The target is a PqqD family protein from Gemmatimonadales: MNSDASLPVANPSVIFRELPEGGVIFSTVDEVYFGLNEVGARVWTLLPPVSRTFGEVVAALRAAYPDVDAEVIRTDVAELLAELERHGLLIGAGVPAAASAAREPQPR

The starting antibody Fv, numbered sequentially along each chain, is: VH: QVQLVESGGGVVQPGRSLRLSCASSGFTFSRYNMHWVRQPPGKGLEWVAFIDYFRGKTYYSDSVKGRFTISRDNSKNTVYLQMNSLRAEDTALYYCARDDSKGLGISGLDYWGQGTLVTVSS VL: EIVLTQSPSSLSASVQDRVTITCRASQVIYMLLAWFQQKPGKAPKLLIYAASNLQSGVPSRFRGSGSGTDFTLTISSLQPEDFATYYCQQTLQKTSTFGGGTKVDIK

Here is the predicted structure of the unmutated complex.
């Protein structure tokens, strides 16, 4: 993914909860949970409107993890975004946000 | 195909040291977290140690902290367990296991080796 | 430390029985729990990750459910190859822990 690529946005039907060592995402439509590690949770918090482009997310992670190889960071972010999109947790910029309303997840 | 092969087990006296190795193939080793898990004969599974691929951070169970060291060599696709000050209660079959927890919480030890036996006895 | 308590420690069952095994965590772990099967002399095999996701190649008769502190592994119709010991593992903390195991024996 090139650094100027526009980021997909969080699906408004999902709810994110930050954890001490990562995060969880609840899909209110599918009623399932997804887990994120520490880096994945940070990427989630950087999604639009915080960052607009792939390069902006990578730059933020390079600043947070200066001891990590930039290529490792770029590859991990690209793979994570692809997996999140494949599971319907992200939507493209052209999808109206008003079409779905996210709710706070209820613990089970 | 993914393979993990442990080696370095044997019979040793208390207080001595052993170094276990886990050679891997069939996957991009540098992109995976690795664990050691042990099983005393006739008993359950006990998690021992973890090393992440991202920053190389290490974590240990309280039972081995200060005595065992996990490390990795990405150029050799190998994870190690240096076991010092061995005790009788360290006697177990030692497994290495791969953890694919990068990205979406596919957090599971999806591939295991066959294990290497460590016996600590006088 | 997060303690996982499995119940029962052992059970006897017949082929085609429905088997239910439970795992209770000492604190909330959300859905960050995995299930493993281990046959004698073999390494453990991952069955379920993230409480309810079936690992590739695992038969659909295995089902994981639960979140928070209470989790269940269900085998809907026990087969001869399912006689084994089952372990749960919490994956919330990097200092991970396993349950004590549940042995499923032929009746």

All structures and binding outcomes here are computational predictions, and none has been measured.

The first variant carries heavy G105L in CDR-H3, where the glycine only grazes target G35 and L36. The mutation is predicted to improve binding and is kept. Leucine's contacts are still light, but they extend to target F34, L80, E83 and L84, so it probably begins to cover a largely hydrophobic patch that glycine cannot reach.

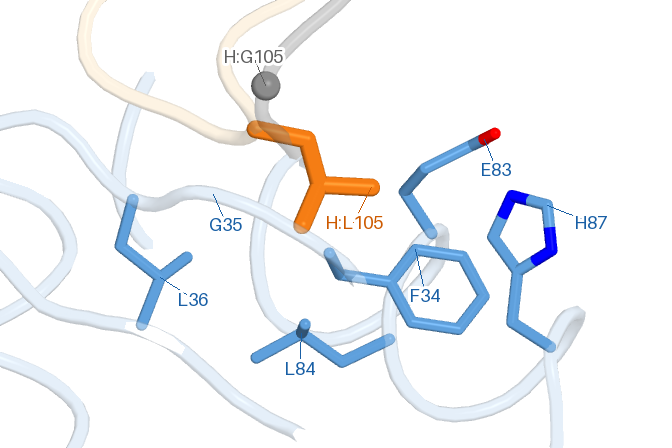
Heavy G105L near target F34, L36 and L84, with the old side chain gray, the new one orange and target residues blue. The close-ups each come from a single predicted structure, whose polar contacts are dashed; some don't hold up in repeat predictions, and the text doesn't count them.

The next variant adds heavy L104G and light Y30W. Heavy L104 rests on target L80 and forms a backbone hydrogen bond with N37, while light Y30 lies against target R17, L19 and V24. Together they are expected to help greatly, and both are carried forward. Glycine preserves the hydrogen bond, tryptophan covers the same residues as tyrosine, and heavy K102 now meets target E83. A more flexible loop and a broader ring could each contribute.

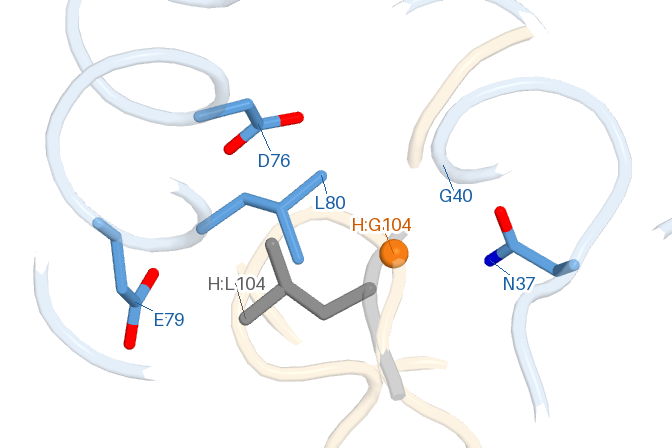
Heavy L104G near target N37 and L80.

Heavy K102V replaces a lysine that lies against target E83, close to the like-charged R86. This is predicted to impair binding, and lysine stays. Valine merely brushes target E79. Reach and positive charge beside these glutamates seem to outweigh any repulsion from the arginine.

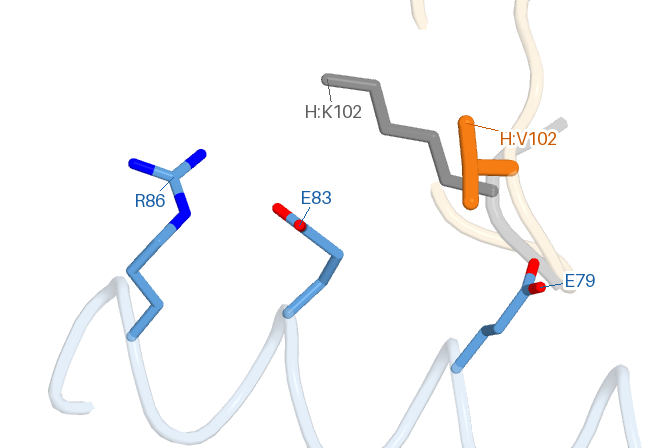
Heavy K102V with target E79, E83 and R86.

Heavy K102R changes the same lysine, alongside heavy I106F, whose isoleucine fits against target G35, L36 and N37 and hydrogen-bonds to G35, backbone to backbone. The pair is expected to hurt badly and is dropped. Arginine loses the E83 contact, and phenylalanine keeps the hydrogen bond but not the packing. Although heavy L105 gains contacts, both replacements may be too bulky for their sites.

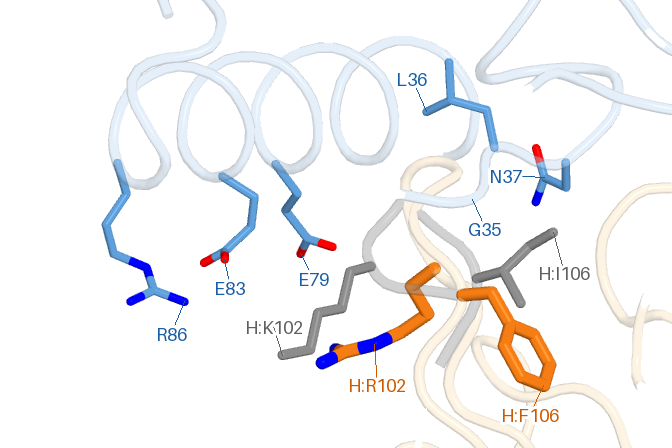
Heavy I106F and K102R with target G35, L36, N37 and E83.

Heavy F54W and G103S come next. In CDR-H2, F54 sits against target V39, Y65, V68 and I73, while heavy G103 lightly touches target V39, D76, E79 and L80. The variant is predicted to impair binding and is set aside. Tryptophan retains the ring contacts and adds a hydrogen bond to target D76, but heavy K102 shifts from target E83 to E79. Serine may be displacing the loop, though its effect is not isolated.

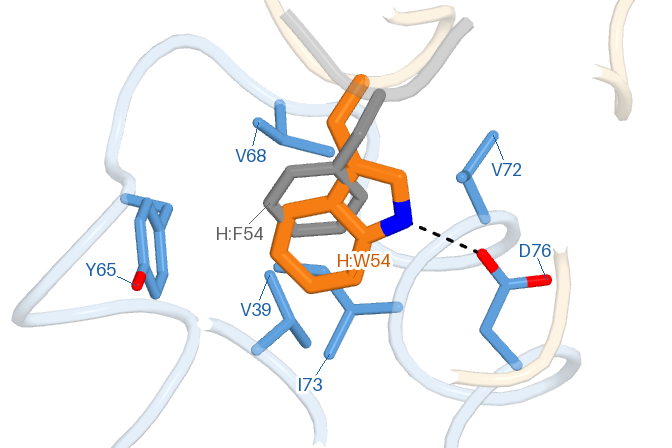
Heavy F54W among target V39, Y65, V68, I73 and D76.

Heavy I106L alters the residue lying along target G35, L36 and N37. Predicted binding is about the same, so isoleucine remains. Leucine reproduces both the packing and the backbone hydrogen bond, suggesting that either aliphatic shape fits.

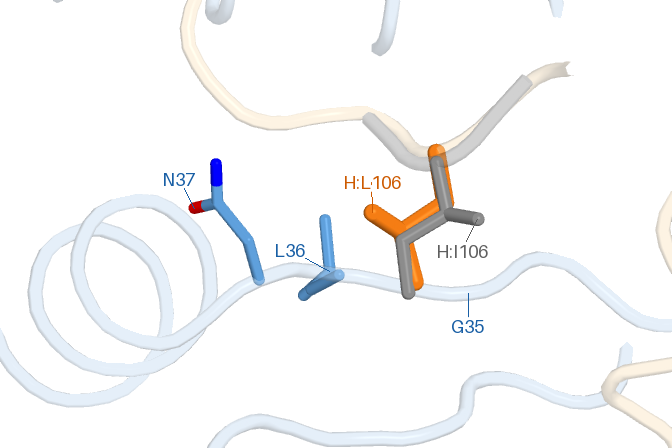
Heavy I106L beside target G35, L36 and N37.

The following variant pairs heavy Y53H with heavy S107Y. Y53 touches and hydrogen-bonds to target D76, whereas S107 has no stable target contact. These mutations are predicted to improve binding, and both join the best design so far. Histidine maintains the D76 interactions, and the new tyrosine lies on target E83 and hydrogen-bonds to E83 and H87. Heavy K102 also gains a backbone hydrogen bond with target L80. The tyrosine's added reach is a plausible explanation, although neither mutation is tested alone.

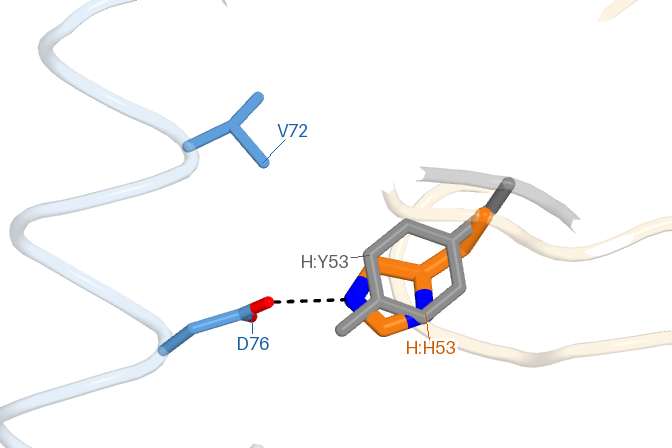
Heavy Y53H near target V72 and D76.

Heavy F54I changes the ring that contacts target V39, Y65, V68 and I73, and light S56G removes a serine that grazes target R108. The combination is expected to hurt and is not kept. Isoleucine holds on to V68 alone, and glycine makes no lasting contact. The smaller side chain at heavy 54 probably leaves much of the hydrophobic cluster uncovered.

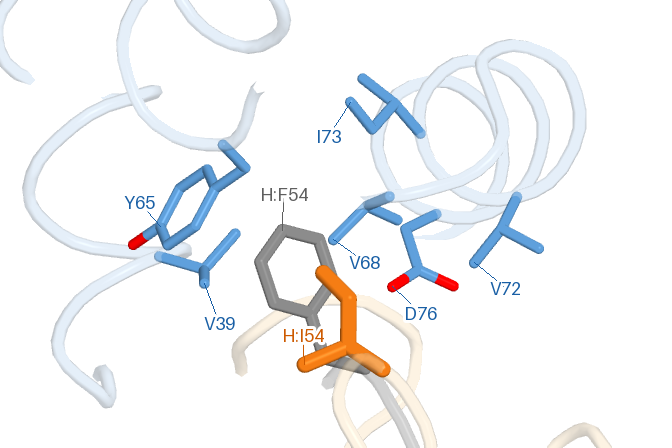
Heavy F54I with target V39, Y65, V68 and I73.

In CDR-L2, light A50T enlarges a residue in faint contact with target Y33 and F34. Little change in binding is predicted, and alanine is retained. Threonine sits more firmly against both rings, but closer contact evidently does not guarantee a gain.

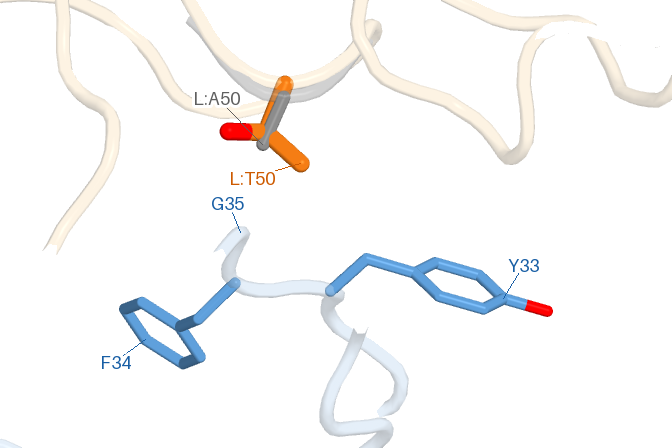
Light A50T beside target Y33, F34 and G35.

Heavy R31K and R55H replace two arginines. R31 touches target T75 and forms salt bridges with D76 and E79; heavy R55 touches target Y65 and pairs with D67. Binding is expected to stay much the same, and neither mutation is adopted. Lysine keeps only the E79 bridge, and histidine just brushes V68. The lost bridges may be worth little because water competes well for charged groups.

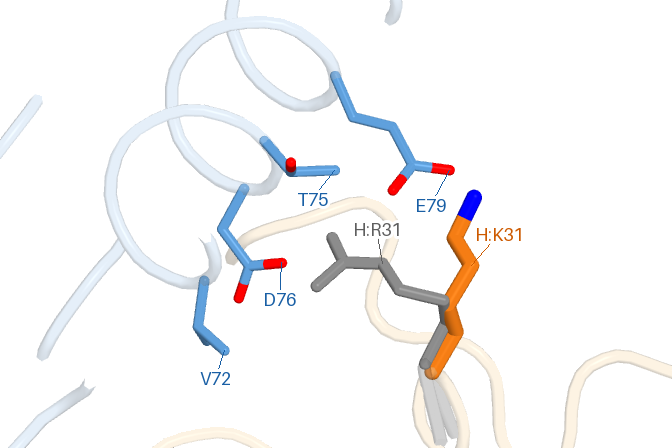
Heavy R31K near target T75, D76 and E79.

Heavy F54N and R55G alter both the ring on the target's V39 cluster and the arginine paired with target D67. This variant is predicted to impair binding severely and is discarded. Neither new residue holds a target contact, and heavy H53 lets go of target D76, despite new salt bridges elsewhere. Since histidine at 55 appeared tolerable, losing the ring is the likelier cause, though glycine could also loosen the loop.

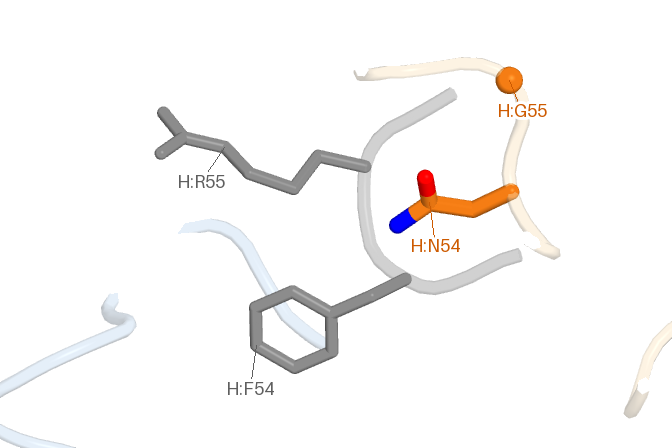
Heavy F54N and R55G, with the old binder overlaid on the new pose and no target residue near enough to draw.

Heavy R55I revisits the arginine at target Y65 and D67, together with light N53V, whose asparagine hydrogen-bonds to the backbone of target Y33. The two are expected to hurt, so the best design so far stands. Isoleucine settles against target V68, while valine loses contact. Valine's side chain cannot replace the hydrogen bond, which may matter more than the apparently dispensable D67 bridge.

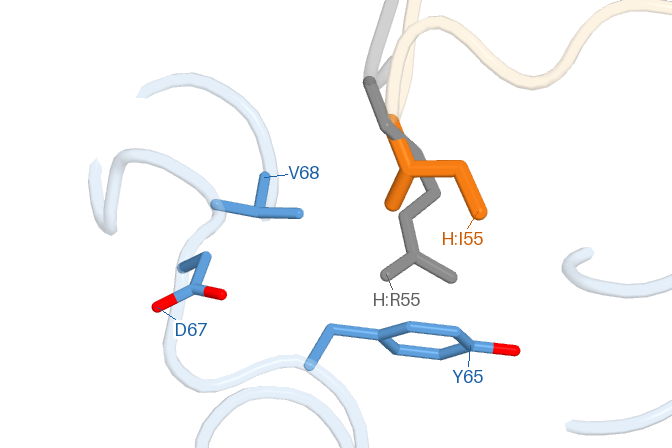
Heavy R55I with target Y65, D67 and V68.

Heavy G103H is combined with light A50Q. The glycine skims target V39, D76, E79 and L80, and the alanine skims target Y33 and F34. Here the prediction is for sharply impaired binding, and both are rejected. Histidine presses on target D76, and glutamine makes only light contacts. Heavy K102 loses its bond to target L80, and both it and heavy Y107 lose their packing on target E83, hinting that bulk at 103 moves the loop.

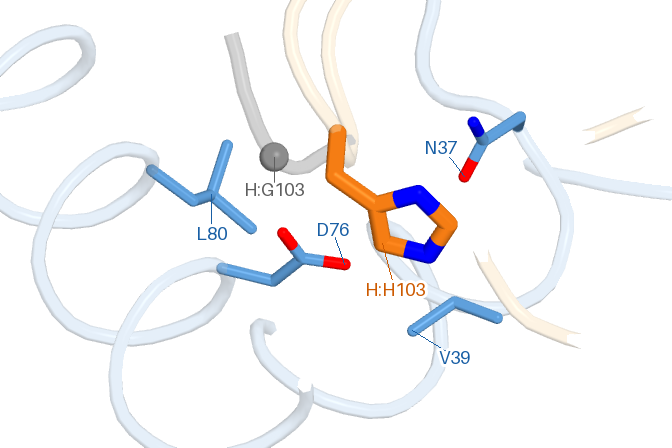
Heavy G103H near target N37, V39, D76 and L80.

Heavy G103E changes that glycine again, this time with heavy L105V, where leucine now nestles against target L36, L80, E83 and L84. The pair is expected to hurt and is left behind. Glutamate reaches target V39, valine makes only glancing contacts, and heavy K102 and Y107 suffer the same losses as before. A shortened hydrophobic side chain and a new negative charge near target D76 could both be responsible.

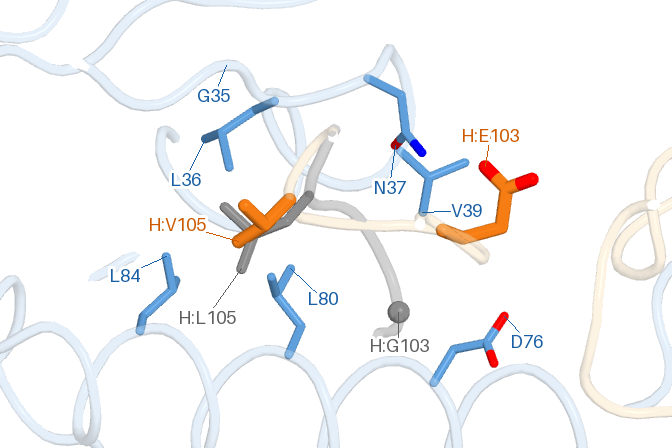
Heavy L105V and G103E with target L36, V39, D76, L80 and L84.

Heavy G103L alone replaces the glycine facing target V39, D76, E79 and L80. It is predicted to impair binding greatly, so glycine stays. Leucine scarcely touches D76 and L80, and the same heavy K102 and Y107 contacts disappear. This single mutation supports the idea that the loop needs glycine's small size or backbone freedom here.

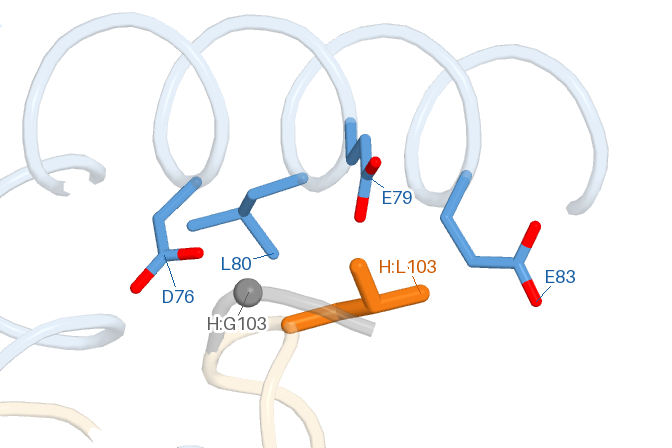
Heavy G103L near target D76, E79, L80 and E83.

Heavy R31K returns with heavy K102T. The arginine bridges target D76 and E79, and the lysine contacts target E83 and the L80 backbone. This variant is expected to hurt and is not retained. K31 again bridges only E79, while threonine moves to E79 and gives up both of lysine's contacts. Because R31K appeared harmless in its earlier pairing, position 102 is the stronger suspect.

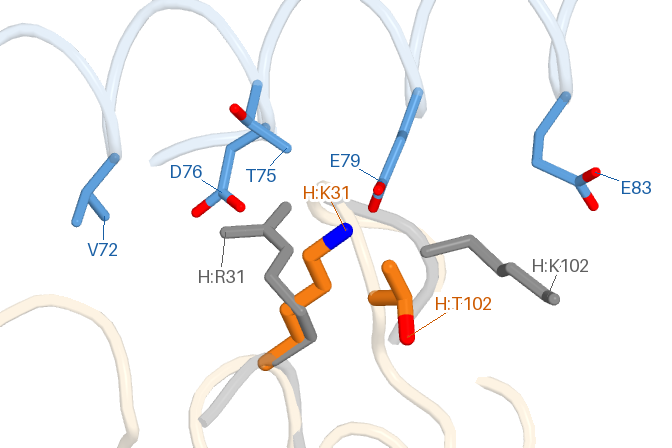
Heavy R31K and K102T with target D76, E79 and E83.

Light M31Q swaps a methionine resting on target Y33. Predicted binding is essentially unchanged, and methionine is kept. Glutamine rests on the same ring, so length may matter more than polarity here.

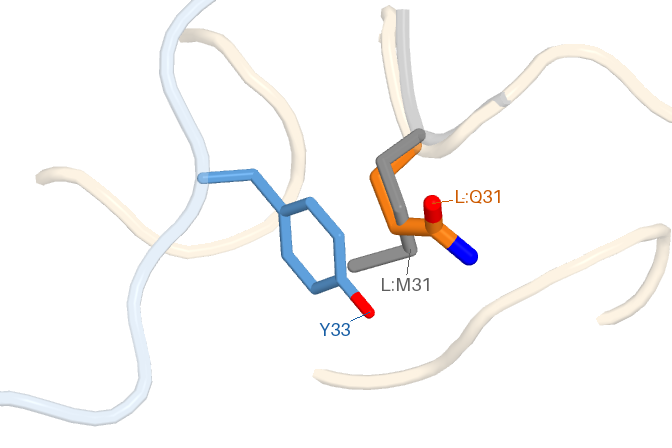
Light M31Q beside target Y33.

The best design overall carries heavy Y53H, L104G, G105L and S107Y with light Y30W. It has a confidently modelled interface and is predicted to bind far better than the start: VH: QVQLVESGGGVVQPGRSLRLSCASSGFTFSRYNMHWVRQPPGKGLEWVAFIDHFRGKTYYSDSVKGRFTISRDNSKNTVYLQMNSLRAEDTALYYCARDDSKGGLIYGLDYWGQGTLVTVSS VL: EIVLTQSPSSLSASVQDRVTITCRASQVIWMLLAWFQQKPGKAPKLLIYAASNLQSGVPSRFRGSGSGTDFTLTISSLQPEDFATYYCQQTLQKTSTFGGGTKVDIK

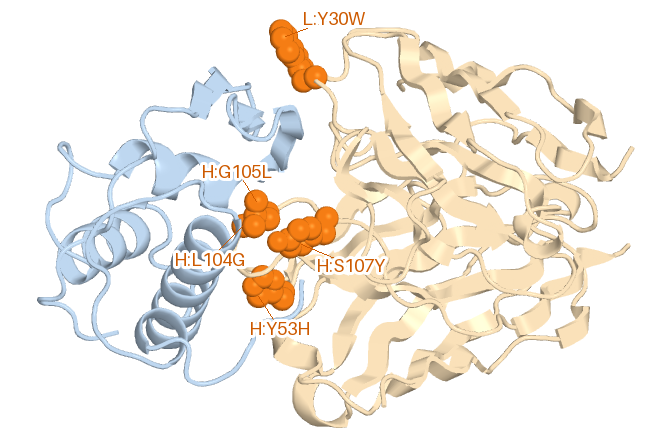
The final complex, with the target pale blue, the binder pale orange and the mutated side chains as orange spheres.

Against this target, the predictions favor a CDR-H3 that makes backbone hydrogen bonds to target G35, N37 and L80. That loop does best with lysine at heavy 102, glycines at 103 and 104, leucine at 105 against target L36, L80 and L84, isoleucine or leucine at 106, and tyrosine at 107 reaching target E83 and H87. They also favor phenylalanine at heavy 54 on the cluster of target V39, Y65, V68 and I73, a hydrogen-bonding ring at heavy 53 for target D76, tryptophan at light 30 on target R17 and L19, and asparagine at light 53 for the target Y33 backbone. Several of these preferences rest on paired mutations.

Heavy 31 and 55 and light 31 and 50 appear to tolerate modest changes. The predictions argue against adding a side chain at heavy 103, replacing the lysine at 102, shrinking 54 or 105, or placing an aromatic ring at 106. New contacts seem to offer little when they come at the cost of the loop's fit along target L80 and E83.